How does a nanobody hold on to a surface that is both acidic and greasy? That was the problem posed by our target, an acyl carrier protein from the Asgard group. Its binding site mixed carboxylates, which need water or polar partners, with hydrophobic groups that are better off covered.

The target sequence was: MSKLGRFNQLVCEVFKVNESDLSDSATPDDIEDWDSVTHMDLMALFEEEWALGLDVEEITEMTSIGLMKEILRKHGVDL

The starting nanobody was: EVQLVESGGGLVQPGGSLRLSCAASDYISSKSAMGWYRQAPGKGREFVAAIMWNELTFYADSVKGRFTISRDNSKNTVYLQMNSLRAEDTAVYYCAALKSPLSLEKYWGQGTQVTVSS

Predicted starting complex, target first:
Amino acid sequence: MSKLGRFNQLVCEVFKVNESDLSDSATPDDIEDWDSVTHMDLMALFEEEWALGLDVEEITEMTSIGLMKEILRKHGVDL
Amino acid sequence: EVQLVESGGGLVQPGGSLRLSCAASDYISSKSAMGWYRQAPGKGREFVAAIMWNELTFYADSVKGRFTISRDNSKNTVYLQMNSLRAEDTAVYYCAALKSPLSLEKYWGQGTQVTVSS
């Protein structure tokens, strides 16, 4: 599975959505199950999946699906 | 253009407290993160605290347990309550906000000086 495919899988599992619901412009306004608990669950899964150490600042900046991808790419995750 | 204006800085003794405020001149999306950074003389700007859209808060390890960030969306204002201040907390404190939940670009305040000295 590609890293992008795995990213989509993790996001869809945690936020309980389909890939057709994901766009780079999607925010918590667009995703009902995106809350503080699921946000932190997803951050932990990203760190575990790709052996990352996300800064607390980076975690706060993941306010859209597109920004999640951007920040993960900065850590070398080839999305 | 949104302007962020910090206030509440000053001179305080070690162990003292200060409360910083940061008011935005115009609307900032409630889904954007807002936060505080600081820059000590001769050092780079460092993250202090942030508050996300759902009141989720984050702190640098150096301030955790002593500083509390809060937000009043009705006033476009974020606060930083700083307790148990130490000399190492001396810095210019900057407020910052993401311009939108889709961008890493930030609005920055001009800063407020906090000096902790006996």

Residues are numbered sequentially along each chain, without an antibody numbering scheme. All the structures and outcomes came from computational prediction, and real binding may differ.

At the outset, the binder's K31 in CDR1 formed a salt bridge with target D29, while CDR2 lay across target P28, S36, M40 and T60. Framework residues Y37 and F47 met target E57, and CDR3 ran along target S25, E61, T63 and L67. Each trial mutated the best design so far, which I will call the parent sequence. Mutations always refer to the binder.

## Trial 1: A50Q/L102T

We begin with A50Q/L102T, and relative to the parent sequence, predicted binding deteriorated. In CDR2, Q50 kept alanine's contact with target T60 and added a hydrogen bond to it. In CDR3, T102 touched target S25 as leucine had, but the neighboring P101 lost its packing against target T63. The new hydrogen bond did not rescue the pair, and both mutations were dropped.

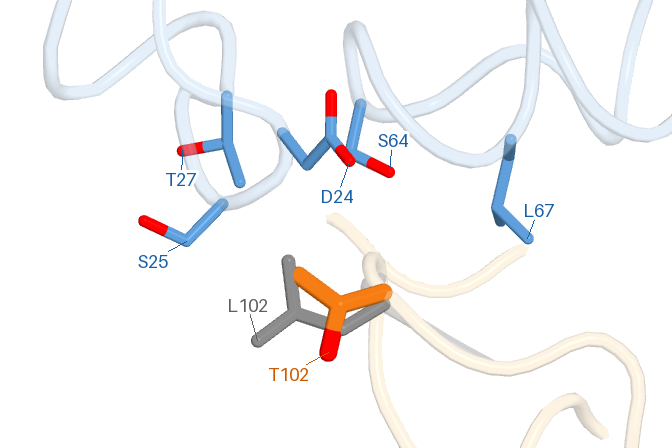
L102T near target S25, T27 and S64, with the old side chain in gray, the new one in orange and target residues in blue. These views use one predicted model apiece and draw its polar contacts as dashes; only those that persist from model to model count as bonds in the text.

## Trial 2: N54W

Placed in the parent sequence, N54W appeared favorable to predicted binding. The asparagine in CDR2 had only grazed target D35 and S36, whereas tryptophan lay against P28, W34, D35, S36 and H39. Its broad ring probably covered a patch that the small amide had left open. N54W was carried forward.

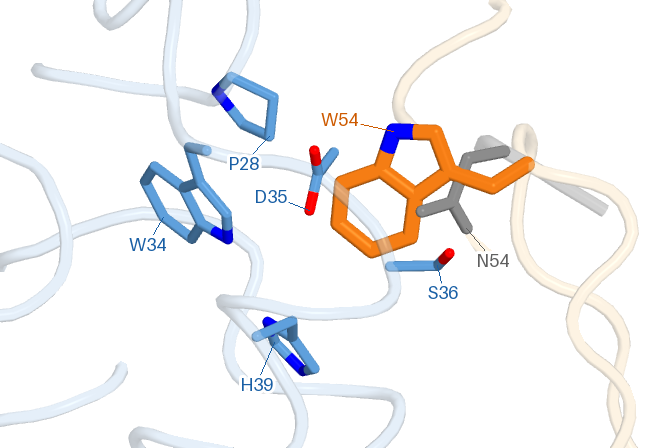
N54W with target P28, W34, D35, S36 and H39.

## Trial 3: F58Y/L104I

With F58Y/L104I, the modelled complex seemed far more loosely bound. In CDR2, Y58 kept phenylalanine's contacts with target M40, V56, I59 and T60. In CDR3, I104 kept target E61 but lost L67 and E70. The cost may have come from a hydroxyl in a largely hydrophobic patch, from the lost packing, or from both. Neither mutation was kept.

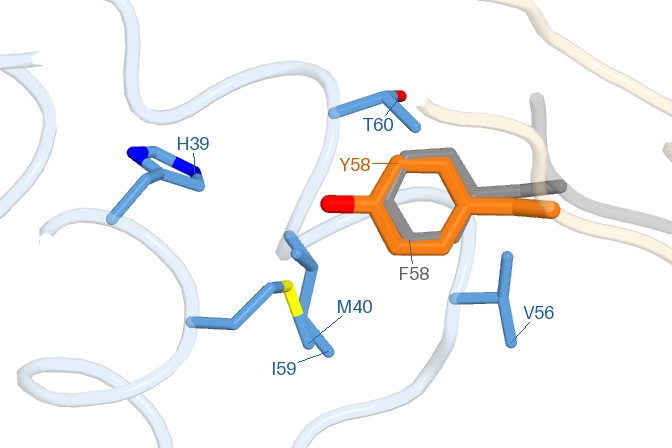
F58Y among target M40, V56, I59 and T60.

## Trial 4: L56M

L56M, in CDR2, had a neutral influence on predicted binding. Leucine had rested on target M40, and methionine reached both M40 and S36. One flexible hydrophobic side chain apparently stood in for another, and the parent sequence retained leucine.

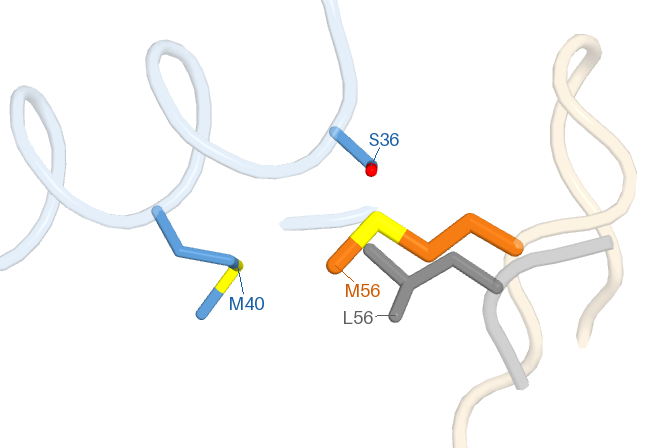
L56M beside target S36 and M40.

## Trial 5: L104E

Next came L104E, and predicted binding remained about the same. Leucine had touched target E61, L67 and E70. Glutamate kept L67 and formed a salt bridge with target K74, but brought its negative charge close to E61 and E70. Elsewhere, binder F47 and A50 lost contact with target E57 and T60, respectively. The gains and losses may have cancelled, and leucine stayed.

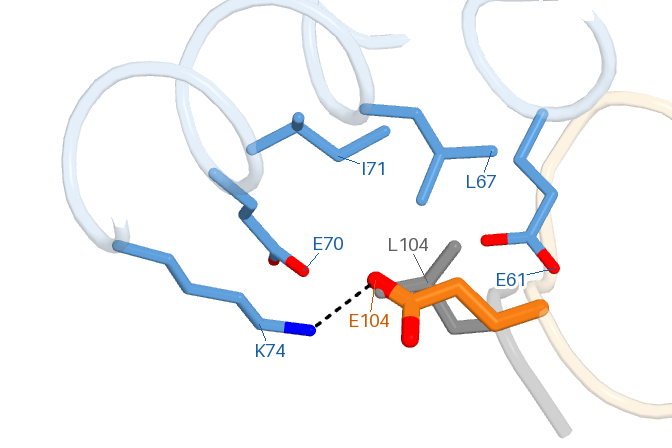
L104E with target E61, L67, E70 and K74.

## Trial 6: L56I/L104I

L56I/L104I looked unfavorable to binding in the prediction. Position 56 traded target M40 for S36, while position 104 again lost target L67 and E70, keeping only E61. Isoleucine branches closer to the backbone than leucine, which may have kept both side chains from their hydrophobic partners. We cannot divide the loss between them, and both were discarded.

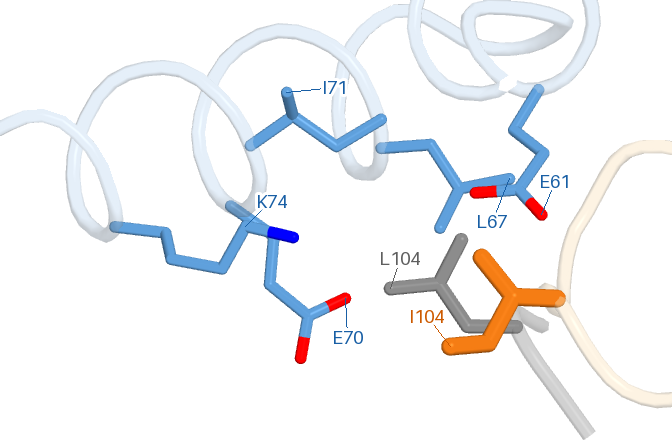
L104I near target E61, L67 and E70.

## Trial 7: M52Q

With M52Q, the complex was predicted to be more loosely bound. Methionine in CDR2 had leaned on target T60. Glutamine preserved that contact and added hydrogen bonds to the backbone of target I59 and T60. Why was that not enough? An amide gives up bonds to water on entering an interface, and the new bonds may not have repaid that cost. Methionine stayed.

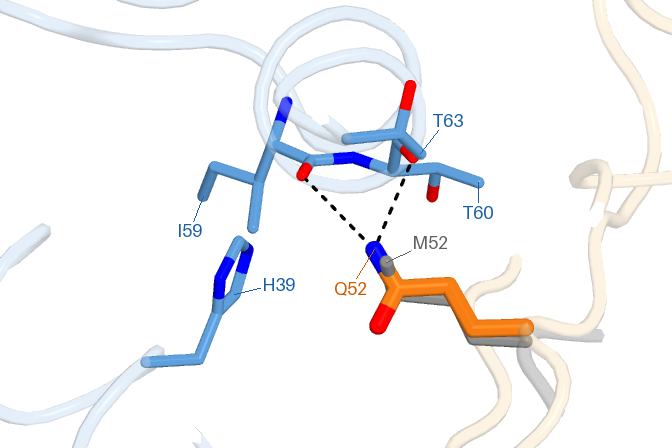
M52Q beside target I59 and T60.

## Trial 8: W53F/F58L

Within CDR2, W53F/F58L favored predicted binding to the target. F53 sat on target P28 as tryptophan had, and L58 kept target V56, I59 and T60 while giving up M40. Meanwhile, binder W54 gained a hydrogen bond to the backbone of target W34. Two smaller side chains may have let the loop settle better, although neither can take the credit alone. Both entered the parent sequence.

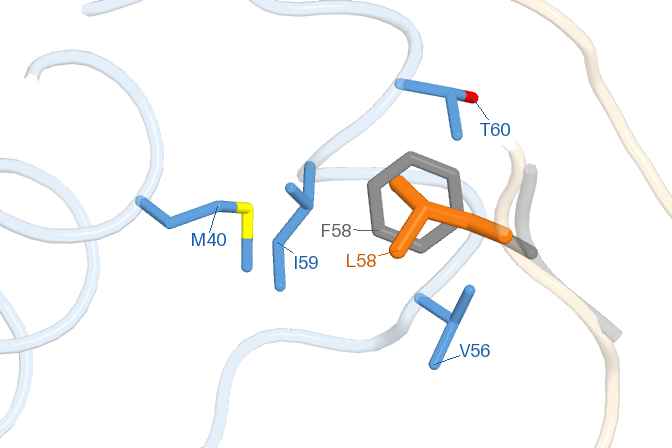
F58L with target M40, V56, I59 and T60.

## Trial 9: L102T

When L102T was tried alone, predicted binding was essentially unchanged. Threonine contacted target S25 just as leucine did, so this polar loop apparently had no need of a large hydrophobic partner. That points toward A50Q as the liability in the first trial, though the parent sequence had changed since then. L102 was retained.

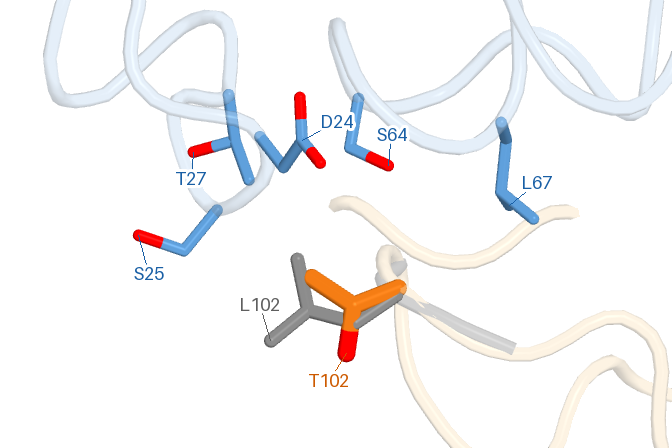
L102T near target D24, S25 and T27.

## Trial 10: F53S/L56Y

In the parent sequence, F53S/L56Y seemed unfavorable to predicted binding. Serine scarcely reached target P28, where phenylalanine had made contact, while Y56 kept leucine's contacts with target S36 and M40. Aromatic rings pack well against proline, so losing one was a plausible cause, but the bulkier tyrosine may also have contributed. The pair was set aside.

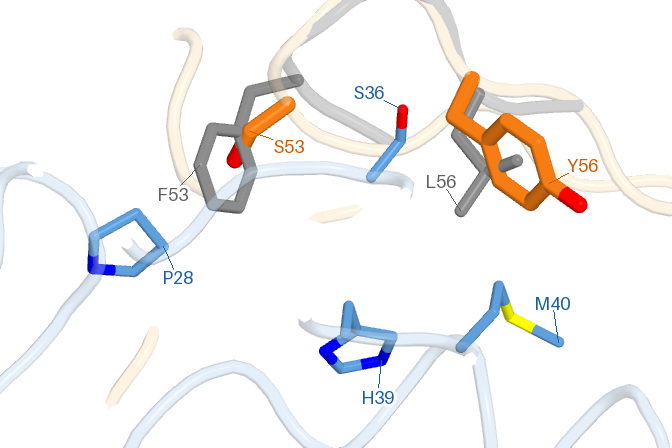
F53S/L56Y with target P28, S36 and M40.

## Trial 11: L56V

With L56V, the computed complex seemed much more loosely bound. Leucine had touched target S36 and M40, but the shorter valine reached only S36. Binder W54 also lost its hydrogen bond to the backbone of target W34. Notice that isoleucine had missed M40 too, while methionine had reached it, which suggests that this position needed to extend to M40. Leucine stayed.

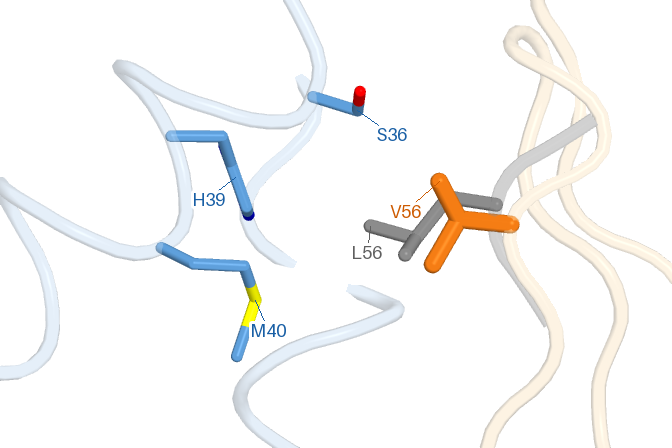
L56V near target S36, H39 and M40.

## Trial 12: A33T

A33T, in CDR1, was predicted to favor binding to the target. Alanine had only brushed target T60 and T63. Threonine settled against T60 and formed a hydrogen bond with its backbone. Unlike glutamine at position 52, it added a polar bond where there had been little packing to disturb, which may explain the difference. A33T joined the parent sequence.

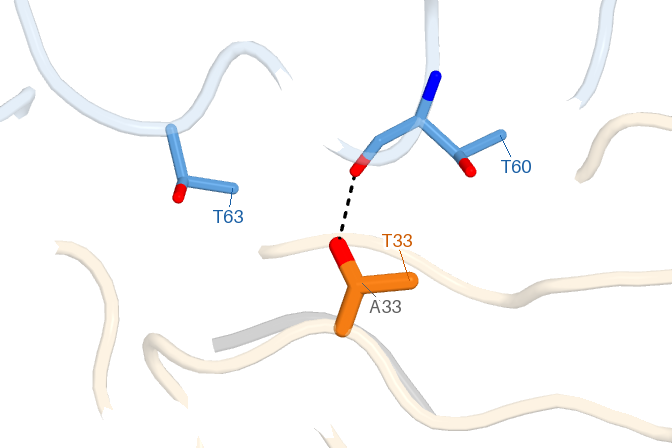
A33T beside target T60 and T63.

## Trial 13: L56M/L102T

For L56M/L102T, predicted binding stayed level with the parent sequence. M56 kept target S36 and M40 and added H39, while T102 maintained the contact with target S25. Each mutation had been neutral alone, and the extra contact brought no evident gain in combination. Neither was adopted.

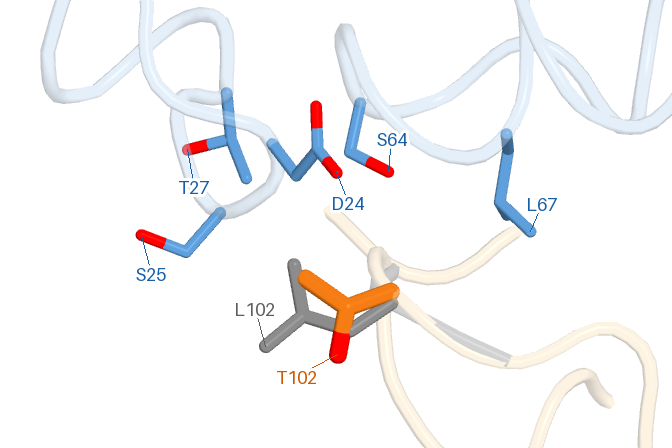
L102T with target S25, T27 and S64.

## Trial 14: L58I/L102A

L58I/L102A appeared strongly unfavorable to predicted binding. I58 kept target V56 and T60 and added M40, while A102 left target S25 and only grazed S64 and L67. The effects spread further, as binder F47 and M52 gained contacts with target T60 and I59, respectively.

However, binder K31 lost its packing on target D29, and W54 lost both its contact with target S36 and its hydrogen bond to W34. This suggested a shift in how the binder sat, which either mutation could have caused. Both were dropped.

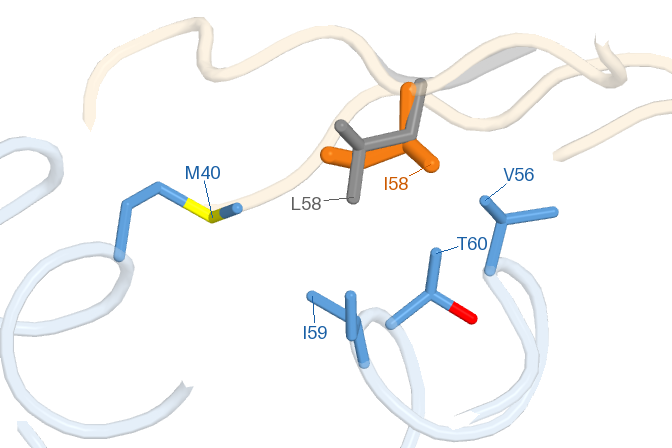
L58I among target M40, V56, I59 and T60.

## Trial 15: L58N

With L58N, the complex was predicted to be far more loosely bound. Asparagine still touched target V56 and T60, but presented a polar amide where leucine had offered hydrocarbon, probably a poor match for this patch. Farther away, binder L104 lost contact with target E70, and K106 lost its salt bridge with target E57. Leucine remained.

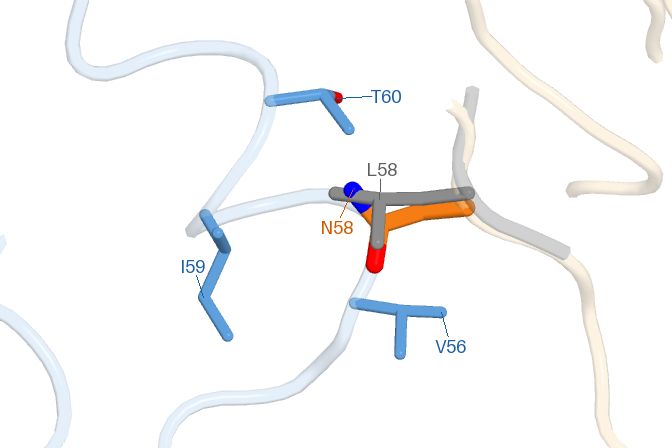
L58N beside target V56, I59 and T60.

## Trial 16: M52H

M52H strongly disfavored binding in the model. Methionine had been lying against target H39 and T60, whereas histidine left both for T63. Binder T33 also lost its packing against T60. A rigid, polar ring presumably could not follow methionine's flexible path, and as with glutamine, the added polarity may have been costly. The parent sequence kept M52.

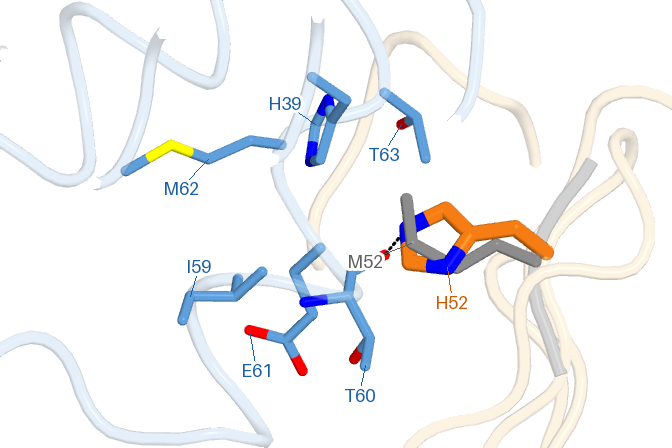
M52H with target H39, T60 and T63.

## Trial 17: K31N

With K31N in CDR1, predicted binding held roughly steady. Lysine's packing and salt bridge with target D29 gave way to a hydrogen bond from asparagine, and binder L58 picked up target M40. A neutral polar partner therefore seemed adequate for this aspartate. Lysine was retained.

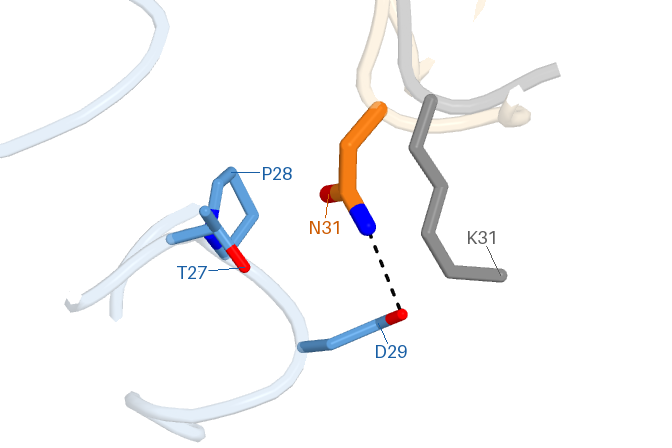
K31N near target T27, P28 and D29.

## Trial 18: F53Y

F53Y seemed inconsequential for predicted binding. Tyrosine kept the ring against target P28 and added a hydrogen bond to target D29. That bond may have been worth little more than the bonds to water it replaced. Phenylalanine stayed.

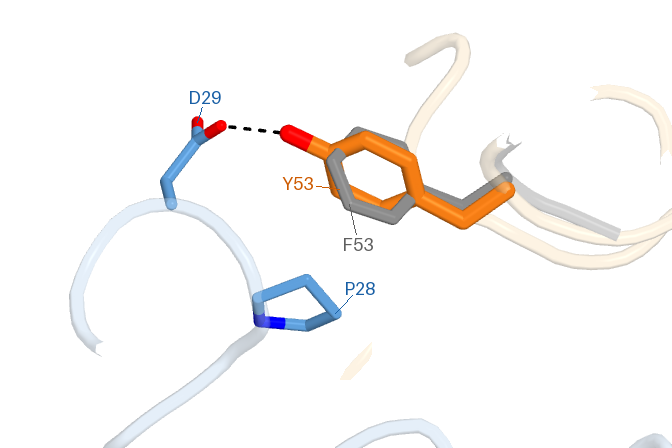
F53Y beside target P28 and D29.

## The resulting design

The best design overall carried A33T/W53F/N54W/F58L. It was predicted to bind far better than the starting nanobody, and its interface was modelled with confidence.

Its sequence was: EVQLVESGGGLVQPGGSLRLSCAASDYISSKSTMGWYRQAPGKGREFVAAIMFWELTLYADSVKGRFTISRDNSKNTVYLQMNSLRAEDTAVYYCAALKSPLSLEKYWGQGTQVTVSS

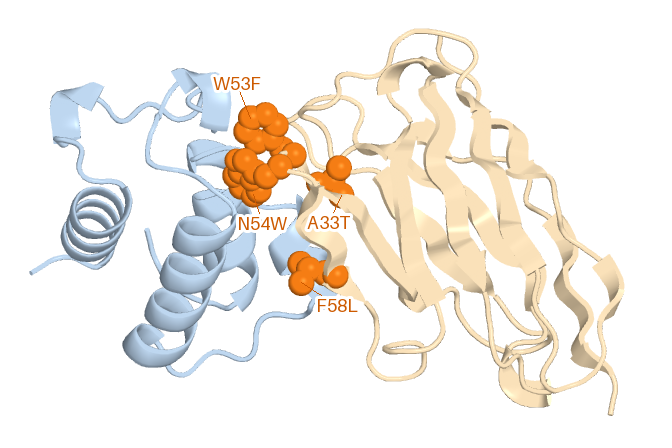
The whole final complex, with the target in pale blue, the binder in pale orange and the side chains that differ from the start as orange spheres.

So what does this target want from a binder? Above all, the predictions favored a well-fitted hydrophobic CDR2. That meant tryptophan at 54 covering target P28 and W34 through H39, and phenylalanine or tyrosine at 53 on target P28. It also meant methionine at 52 against target H39 and T60, leucine or methionine at 56 reaching target M40, and leucine at 58 on target V56 and T60. Beside these, threonine at 33 supplied a hydrogen bond to the target's T60 backbone.

Around that center, the models retained binder Y37 and F47 at target E57, L98 at E61, P101 at T63 and S64, and K106 paired with E57 and E61, although none was mutated. Other positions allowed a choice: lysine or asparagine at 31, leucine or threonine at 102, and leucine or glutamate at 104, both of which reached target L67.

The predictions argued against polar replacements at 52, asparagine at 58 and valine at 56. Isoleucine at 56, 58 or 104, glutamine at 50, serine at 53, tyrosine at 56 or 58 and alanine at 102 also deserve caution, though each appeared only in an unfavorable pair. Extra hydrogen bonds did not reliably help, and the predictions favored them where they came with a better fit and left the hydrophobic packing intact.